Engineer: The surface to cover is an exposed strand edge, with a neighbouring patch of sheet and loops, on a Knr4/Smi1-like domain-containing protein from Streptomycetaceae. The binder is a 71-residue minibinder.

The target sequence is: MDWRELILGLLPEAELAGPADGADLAGVERVLGQPLPGDLASLLRVCDGVAGRHGTDVVWSARRIARENAELRGTPEFASLYMPFEPLMFFGDNGGGDLFGVVRVPERSDVFVWDHESDGRSWAAGGLEDYLRRALPAAGDWYRY

The starting binder is: MSSRRRYQIQFPLDDGEPVRFEIDVTDDGIDVVVRTLDGRELLRVGTAPVPDIDPLELLDFVLEQLRLERR

The two are predicted to dock like this:
């Protein structure tokens, strides 16, 4: 997969960061106890973050993936408020608080969106490529309905 | 059954139709109701109590039960 070609073909104004450091990629598994999905790791080796329309962080950097998931999973007050977060590894957002994650428990390629207001978890895409094809060209809440 | 509708998961069936899984965790176990988005009930299943199971882990099981019922 040529990730740069795919992303820029879907949204020419997308901003792609430089490649992730190997230490940052290894750090995700070390911090979270879960491996990065192979396609997400492959993308991050090409670009460590992808910003879409209006600067929305369609794909987070490896460091941000480790930090944000660890924070959600490690905040004790959330255990009584939300479903456990460990089954999802969040890697992107919609710019408004909703988060996109790939299913880690059980291991699936599907991407779900977490609705931060309702705690709803909705299927958004069948995998990382499908997610990019939906998210990058969209001008709104493409993952609703 | 009287349950809090605390967890909601939305997922497309094999034909693409979106459905909502309404998951209630009680002392007696886990109850899952599958509905169309307009509210029509397609399936209701329950399990014995399963400590620390995440509702997403039930997804494939519930989808298989729905497939069997619709045959």

How do they meet?

Analyst: Every complex here is a computer model, and every outcome is a prediction rather than a measurement. The binder's first strand pairs with the target's backbone at Arg121 and Trp123. Its side chains, a binder loop and the start of a helix cover the target's Met83, Pro87, Leu88, Val105, Arg108 and Phe112.

Engineer: Each round modifies the running best, initially this design. What about changing the binder's arginine 6 to histidine, isoleucine 9 to lysine and leucine 56 to phenylalanine?

Analyst: Predicted binding is weaker, and the variant cannot be placed reliably. Arg6 has no lasting contact, but Ile9 and Leu56 both lie against the target's Phe112. A charged lysine may suit that nonpolar patch poorly, though the substitutions cannot be judged separately.

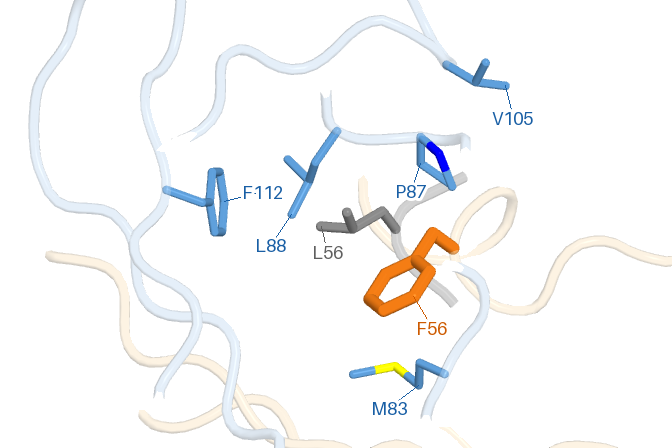
Leucine 56 to phenylalanine, overlaid on the earlier pose near Pro87, Leu88 and Phe112, with the old side chain gray, the new one orange and target residues blue. Dashes in these pictures mark polar contacts in a single prediction; only those that persist from model to model count as bonds in the text.

Engineer: And glutamate 57 to asparagine, leucine 59 to phenylalanine and aspartate 60 to leucine?

Analyst: They weaken predicted binding and leave the pose uncertain. In the starting design, Glu57 touches the target's Val105, Leu59 grazes Arg108 and Phe112, and Asp60 forms a salt bridge with Arg108. Leucine cannot supply that charge, which may contribute.

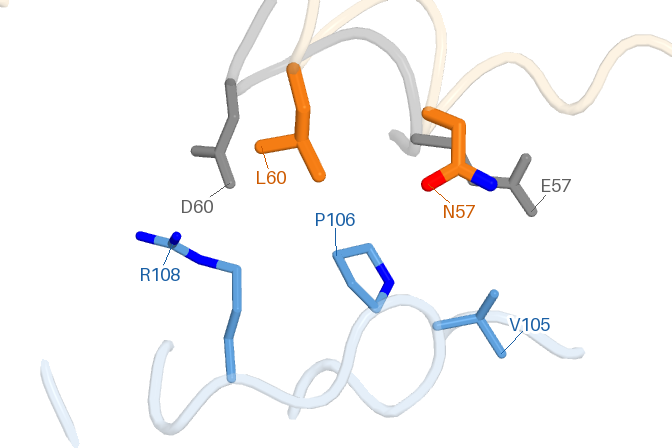
Aspartate 60 to leucine and glutamate 57 to asparagine, with the target's Val105, Pro106 and Arg108.

Engineer: What comes of glutamine 8 to arginine, isoleucine 9 to valine and glutamine 10 to leucine?

Analyst: Weaker predicted binding, with no dependable pose. Both glutamines pair with the target through backbone atoms, which the replacements also have. The cost may lie in the side chains: valine has less reach toward Phe112, and leucine puts a nonpolar group beside the target's Ser122.

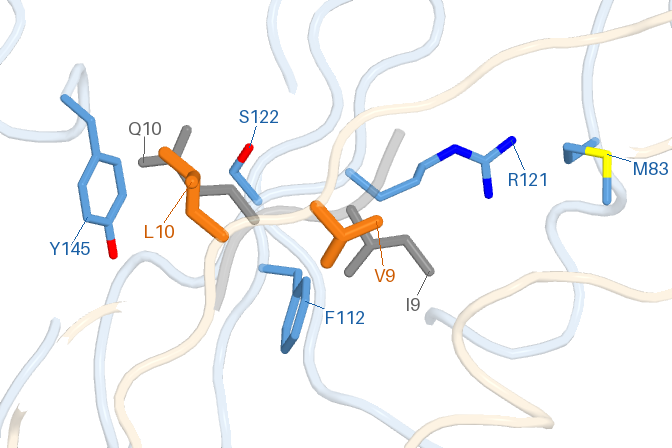
Glutamine 10 to leucine and isoleucine 9 to valine, near the target's Phe112, Arg121 and Ser122.

Engineer: How does proline 12 to tyrosine fare alone?

Analyst: Predicted binding weakens, and the placement is doubtful. The binder's Pro12 rests against the target's Trp123. Proline both restrains the backbone and offers a compact surface to an aromatic ring, and tyrosine may give up either advantage.

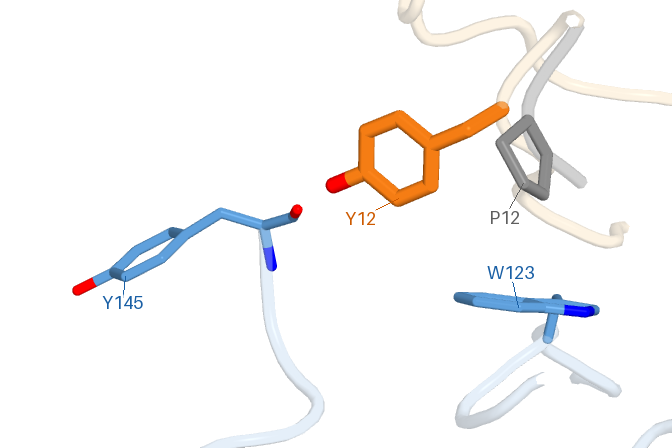
Proline 12 to tyrosine, overlaid on the earlier pose beside the target's Trp123 and Tyr145.

Engineer: Take arginine 6 to glutamate, aspartate 54 to proline and aspartate 60 to serine.

Analyst: This variant is predicted to bind more weakly, without a trustworthy pose. Asp54 normally touches the target's Pro87, and proline could reshape that binder loop. Serine also lacks the charge for the Arg108 salt bridge, so there are competing explanations.

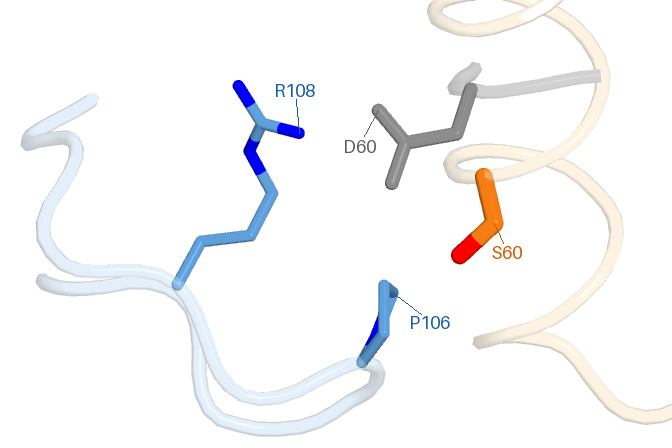
Aspartate 60 to serine, overlaid on the earlier pose near the target's Pro106 and Arg108.

Engineer: What if proline 12 to tyrosine comes with proline 55 to glutamine and leucine 59 to arginine?

Analyst: Predicted binding is again weaker, and the arrangement unresolved. The tyrosine is already unfavorable alone. Glutamine also replaces a proline that covers the target's Met83, and arginine could bring positive charge near Arg108, but neither effect is isolated.

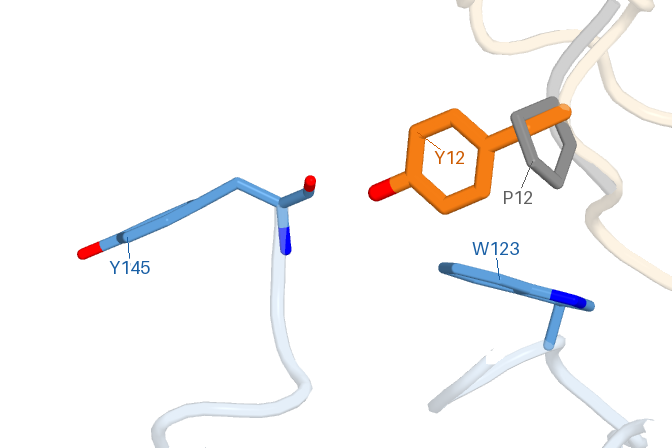
Proline 12 to tyrosine in this combination, overlaid on the earlier pose with the target's Trp123 and Tyr145.

Engineer: And tyrosine 7 to serine, proline 12 to tryptophan and glutamate 57 to glutamine?

Analyst: The prediction is weaker binding, with no firm placement. The original residues touch the target's Met83, Trp123 and Val105, respectively. Serine removes a ring that shelters the methionine, while tryptophan may share tyrosine's difficulty at position 12.

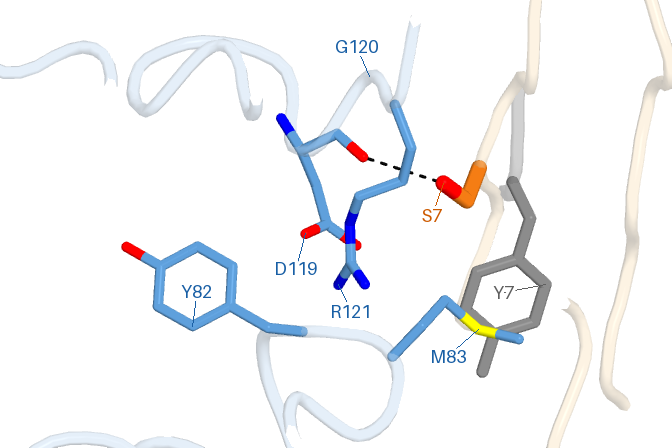
Tyrosine 7 to serine, with the target's Tyr82, Met83 and Arg121.

Engineer: How about phenylalanine 11 to histidine, proline 12 to isoleucine and aspartate 60 to histidine?

Analyst: Binding is expected to be weaker, and the pose is too uncertain to read. In the starting design, Phe11 contacts the target's Phe112 and Trp123. Histidine is more polar, but the proline and salt-bridging aspartate go too. The starting design remains the running best.

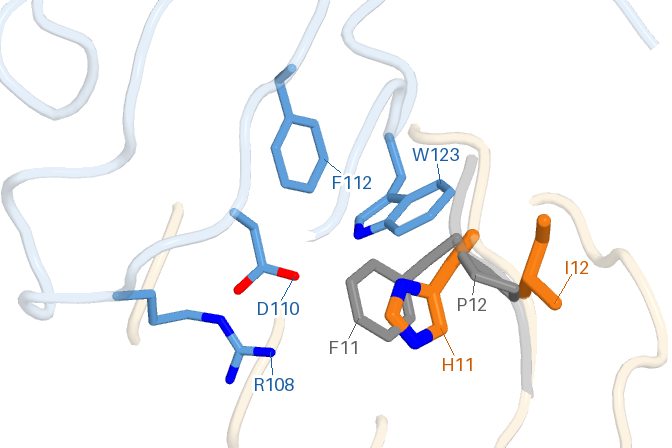
Phenylalanine 11 to histidine and proline 12 to isoleucine, overlaid on the earlier pose near the target's Phe112 and Trp123.

Engineer: What happens with glutamine 10 to aspartate, leucine 59 to phenylalanine and leucine 63 to phenylalanine?

Analyst: Predicted binding is much stronger, and this becomes the running best. Asp10 keeps the backbone pairing and adds a hydrogen bond to the target's Ser122. Phe59 reaches Met83, Pro87, Leu88, Phe112 and Arg121, well beyond leucine's light touch. Position 63, previously without a stable contact, now meets Val103, Pro106, Arg108, Asp110 and Phe112.

The binder also shifts. Its Gln8 gains the target's Gly120, Pro55 and Leu56 move onto Pro84 while leaving Met83 and Leu88 respectively, and Asp54 leaves Pro87. The rings plausibly fill a broad, largely nonpolar surface better than leucines do. Credit belongs to the set, especially as Phe59 also appears in an earlier losing combination.

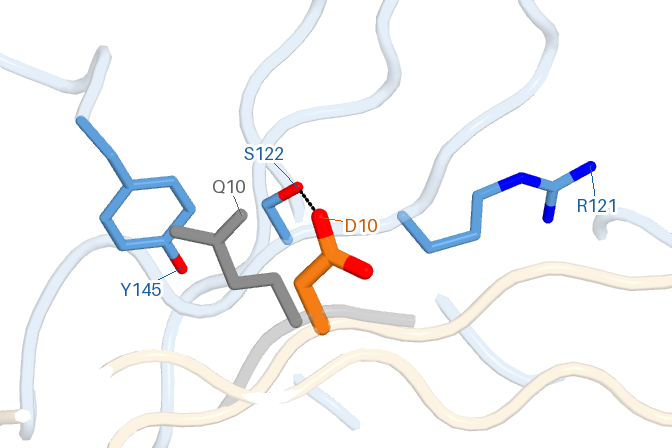
Glutamine 10 to aspartate, with the target's Arg121, Ser122 and Tyr145.

Engineer: From there, what about proline 18 to methionine, leucine 37 to methionine and leucine 43 to alanine?

Analyst: Predicted binding strengthens, so all three carry forward. Met18 keeps proline's contact with the target's Tyr145 and also reaches Trp123, perhaps because a long, flexible side chain fits well between aromatic rings. Met37 has less contact with Tyr145 than leucine does, and position 43 stays off the interface. Elsewhere, Leu56 gains the target's Pro87 and Phe63 loses Asp110. No single substitution can claim the gain.

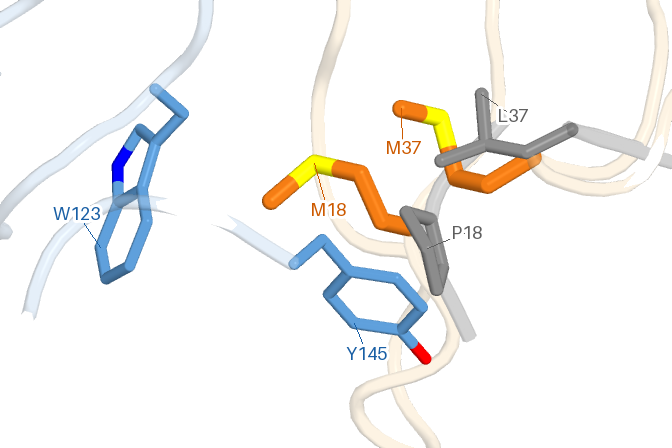
Proline 18 to methionine and leucine 37 to methionine, beside the target's Trp123 and Tyr145.

Engineer: What does alanine 48 to proline do?

Analyst: Predicted binding is essentially unchanged, and the substitution is not kept. Neither residue makes a lasting target contact from this binder loop, which seems to tolerate the added rigidity.

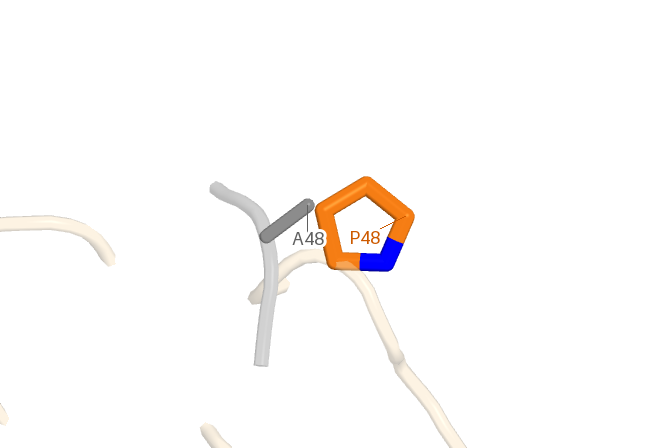
Alanine 48 to proline, with no target residue close enough to be drawn.

Engineer: And phenylalanine 11 to tryptophan, proline 12 to leucine and phenylalanine 59 to leucine?

Analyst: Predicted binding becomes much weaker. Trp11 keeps the target's Phe112 but trades Trp123 for Arg108, while Leu12 still touches Trp123. Leu59 retains only Leu88 from the phenylalanine's broad footprint, and Phe63 loses Val103, Pro106 and Phe112. This suggests that the helix's rings support each other, although the strand substitutions could also dislodge them.

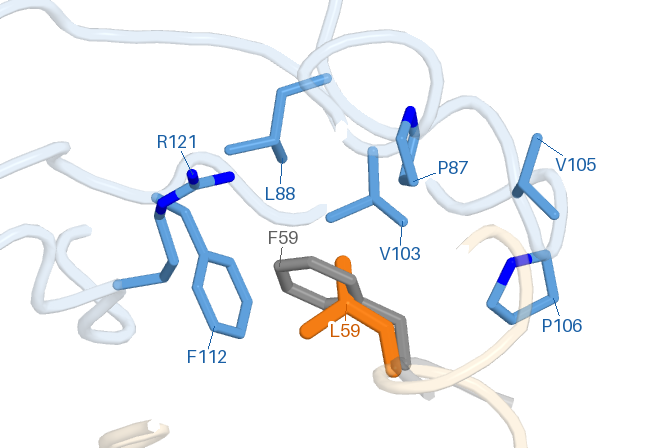
Phenylalanine 59 to leucine, among the target's Pro87, Leu88, Phe112 and Arg121.

Engineer: What about glutamine 8 to tryptophan, isoleucine 9 to valine and aspartate 60 to phenylalanine?

Analyst: The model gives much weaker binding. Trp8 only brushes the target's Arg121, losing glutamine's backbone hydrogen bond and its Gly120 contact. Ile9 lies against Met83 in the running best, whereas Val9 meets Phe112. Phe60 adds Arg108 and Phe112 to aspartate's Pro106 contact, but the binder shifts, pulling Leu56 from Pro84 and Glu86, and Leu58 from Met83. The extra helix contacts apparently cannot offset the disturbed strand pairing and packing.

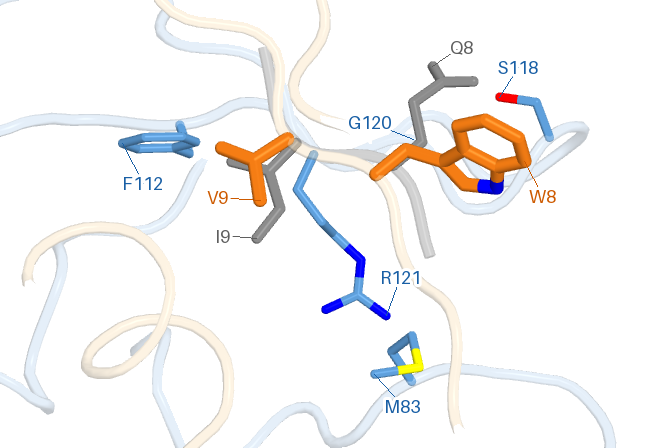
Glutamine 8 to tryptophan and isoleucine 9 to valine, near the target's Met83, Phe112, Gly120 and Arg121.

Engineer: How do tyrosine 7 to asparagine, phenylalanine 11 to valine and aspartate 60 to histidine compare?

Analyst: They make predicted binding far weaker. Asn7 still touches the target's Met83, but with a small polar group. Val11 keeps Phe112 and loses Trp123, and His60 meets Val105 instead of Pro106. The binder's Leu56, Leu58 and Phe59 lose Glu86, Met83 and Leu88, respectively. Packing around Met83 seems to loosen, with no single cause established.

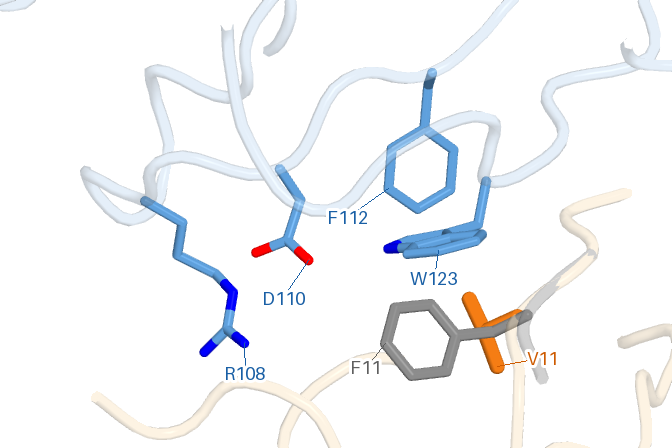
Phenylalanine 11 to valine, with the target's Arg108, Phe112 and Trp123.

Engineer: And glutamate 17 to valine?

Analyst: There is no real change in predicted binding, so the running best stands. This position on the binder's second strand has no persistent target contact either way, which may be why its charge matters little.

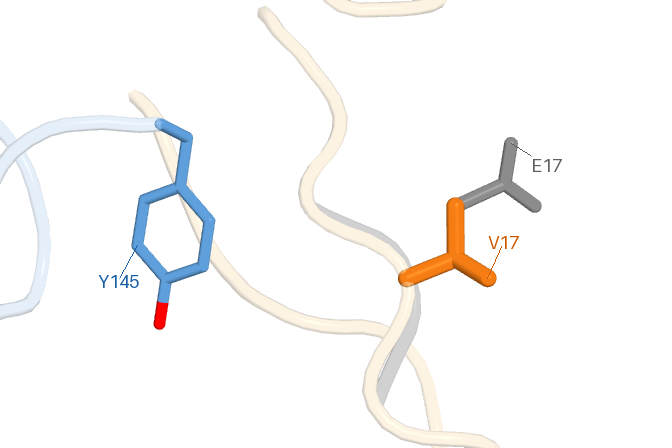
Glutamate 17 to valine, with the target's Tyr145.

Engineer: What follows from tyrosine 7 to asparagine, aspartate 10 to glutamate and proline 12 to phenylalanine?

Analyst: Far weaker predicted binding, and no reliable pose. Glutamate keeps the charge but may be too long for Asp10's hydrogen bond to the target's Ser122. Losing the tyrosine over Met83 or the proline against Trp123 could matter just as much.

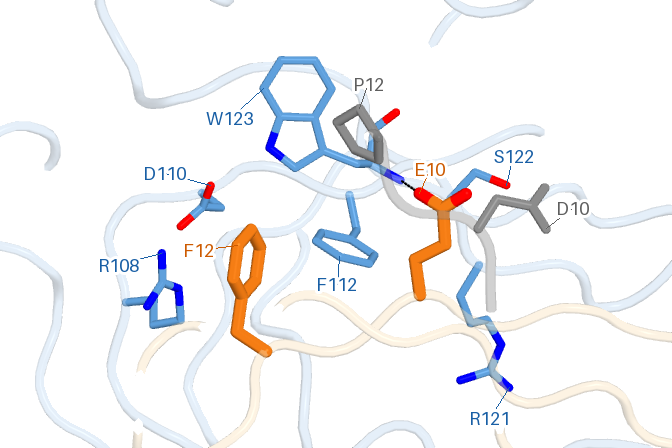
Aspartate 10 to glutamate and proline 12 to phenylalanine, near the target's Arg121, Ser122 and Trp123.

Engineer: What about phenylalanine 11 to alanine alone?

Analyst: Predicted binding is stronger, and the alanine is kept. It only skims the target's Phe112 and Trp123, which phenylalanine contacts fully, while the binder's Phe63 regains Asp110. The contacts alone hardly explain the gain, though a smaller side chain may let the helix settle. The ring is evidently dispensable here, so its loss need not explain the weaker prediction for the valine combination.

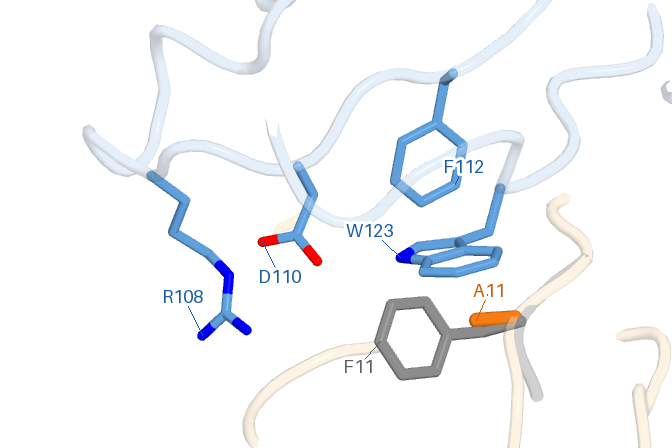
Phenylalanine 11 to alanine, beside the target's Asp110, Phe112 and Trp123.

Engineer: Which design comes out best overall?

Analyst: That one, carrying Asp10, Ala11, Met18, Met37, Ala43, Phe59 and Phe63. Its predicted binding is much stronger than the starting design's, and its interface is modelled confidently.

Its sequence is: MSSRRRYQIDAPLDDGEMVRFEIDVTDDGIDVVVRTMDGRELARVGTAPVPDIDPLELFDFVFEQLRLERR

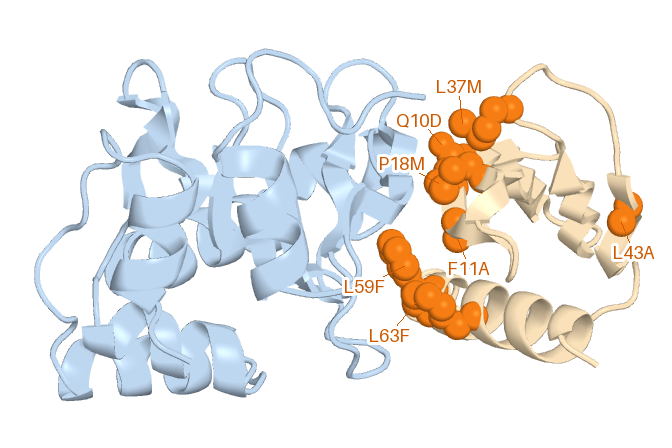
The whole final complex, with the target pale blue, the binder pale orange and side chains that differ from the start as orange spheres.

Engineer: So what does this target want from a binder?

Analyst: The predictions favor a paired strand beside an aromatic helix face. Binder positions 8 and 10 hydrogen-bond to the target's backbone at Arg121 and Trp123, with a short polar aspartate at 10 reaching Ser122. Phenylalanines at 59 and 63 cover the patch around Phe112, although their benefit is only seen together with Asp10.

Around that core, the favored design puts Tyr7, Ile9 and Leu58 against the target's Met83, Pro55 and Leu56 against Pro84, Pro12 against Trp123, and Met18 against Tyr145. Its Arg5 also hydrogen-bonds to the backbone of the target's Ala79. At position 11, the predictions prefer alanine to phenylalanine.

They argue against replacing Pro12, most directly with tyrosine. More tentatively, since the evidence comes from combinations, they discourage shrinking Tyr7, Ile9 or Phe59, enlarging Gln8 and replacing Asp60.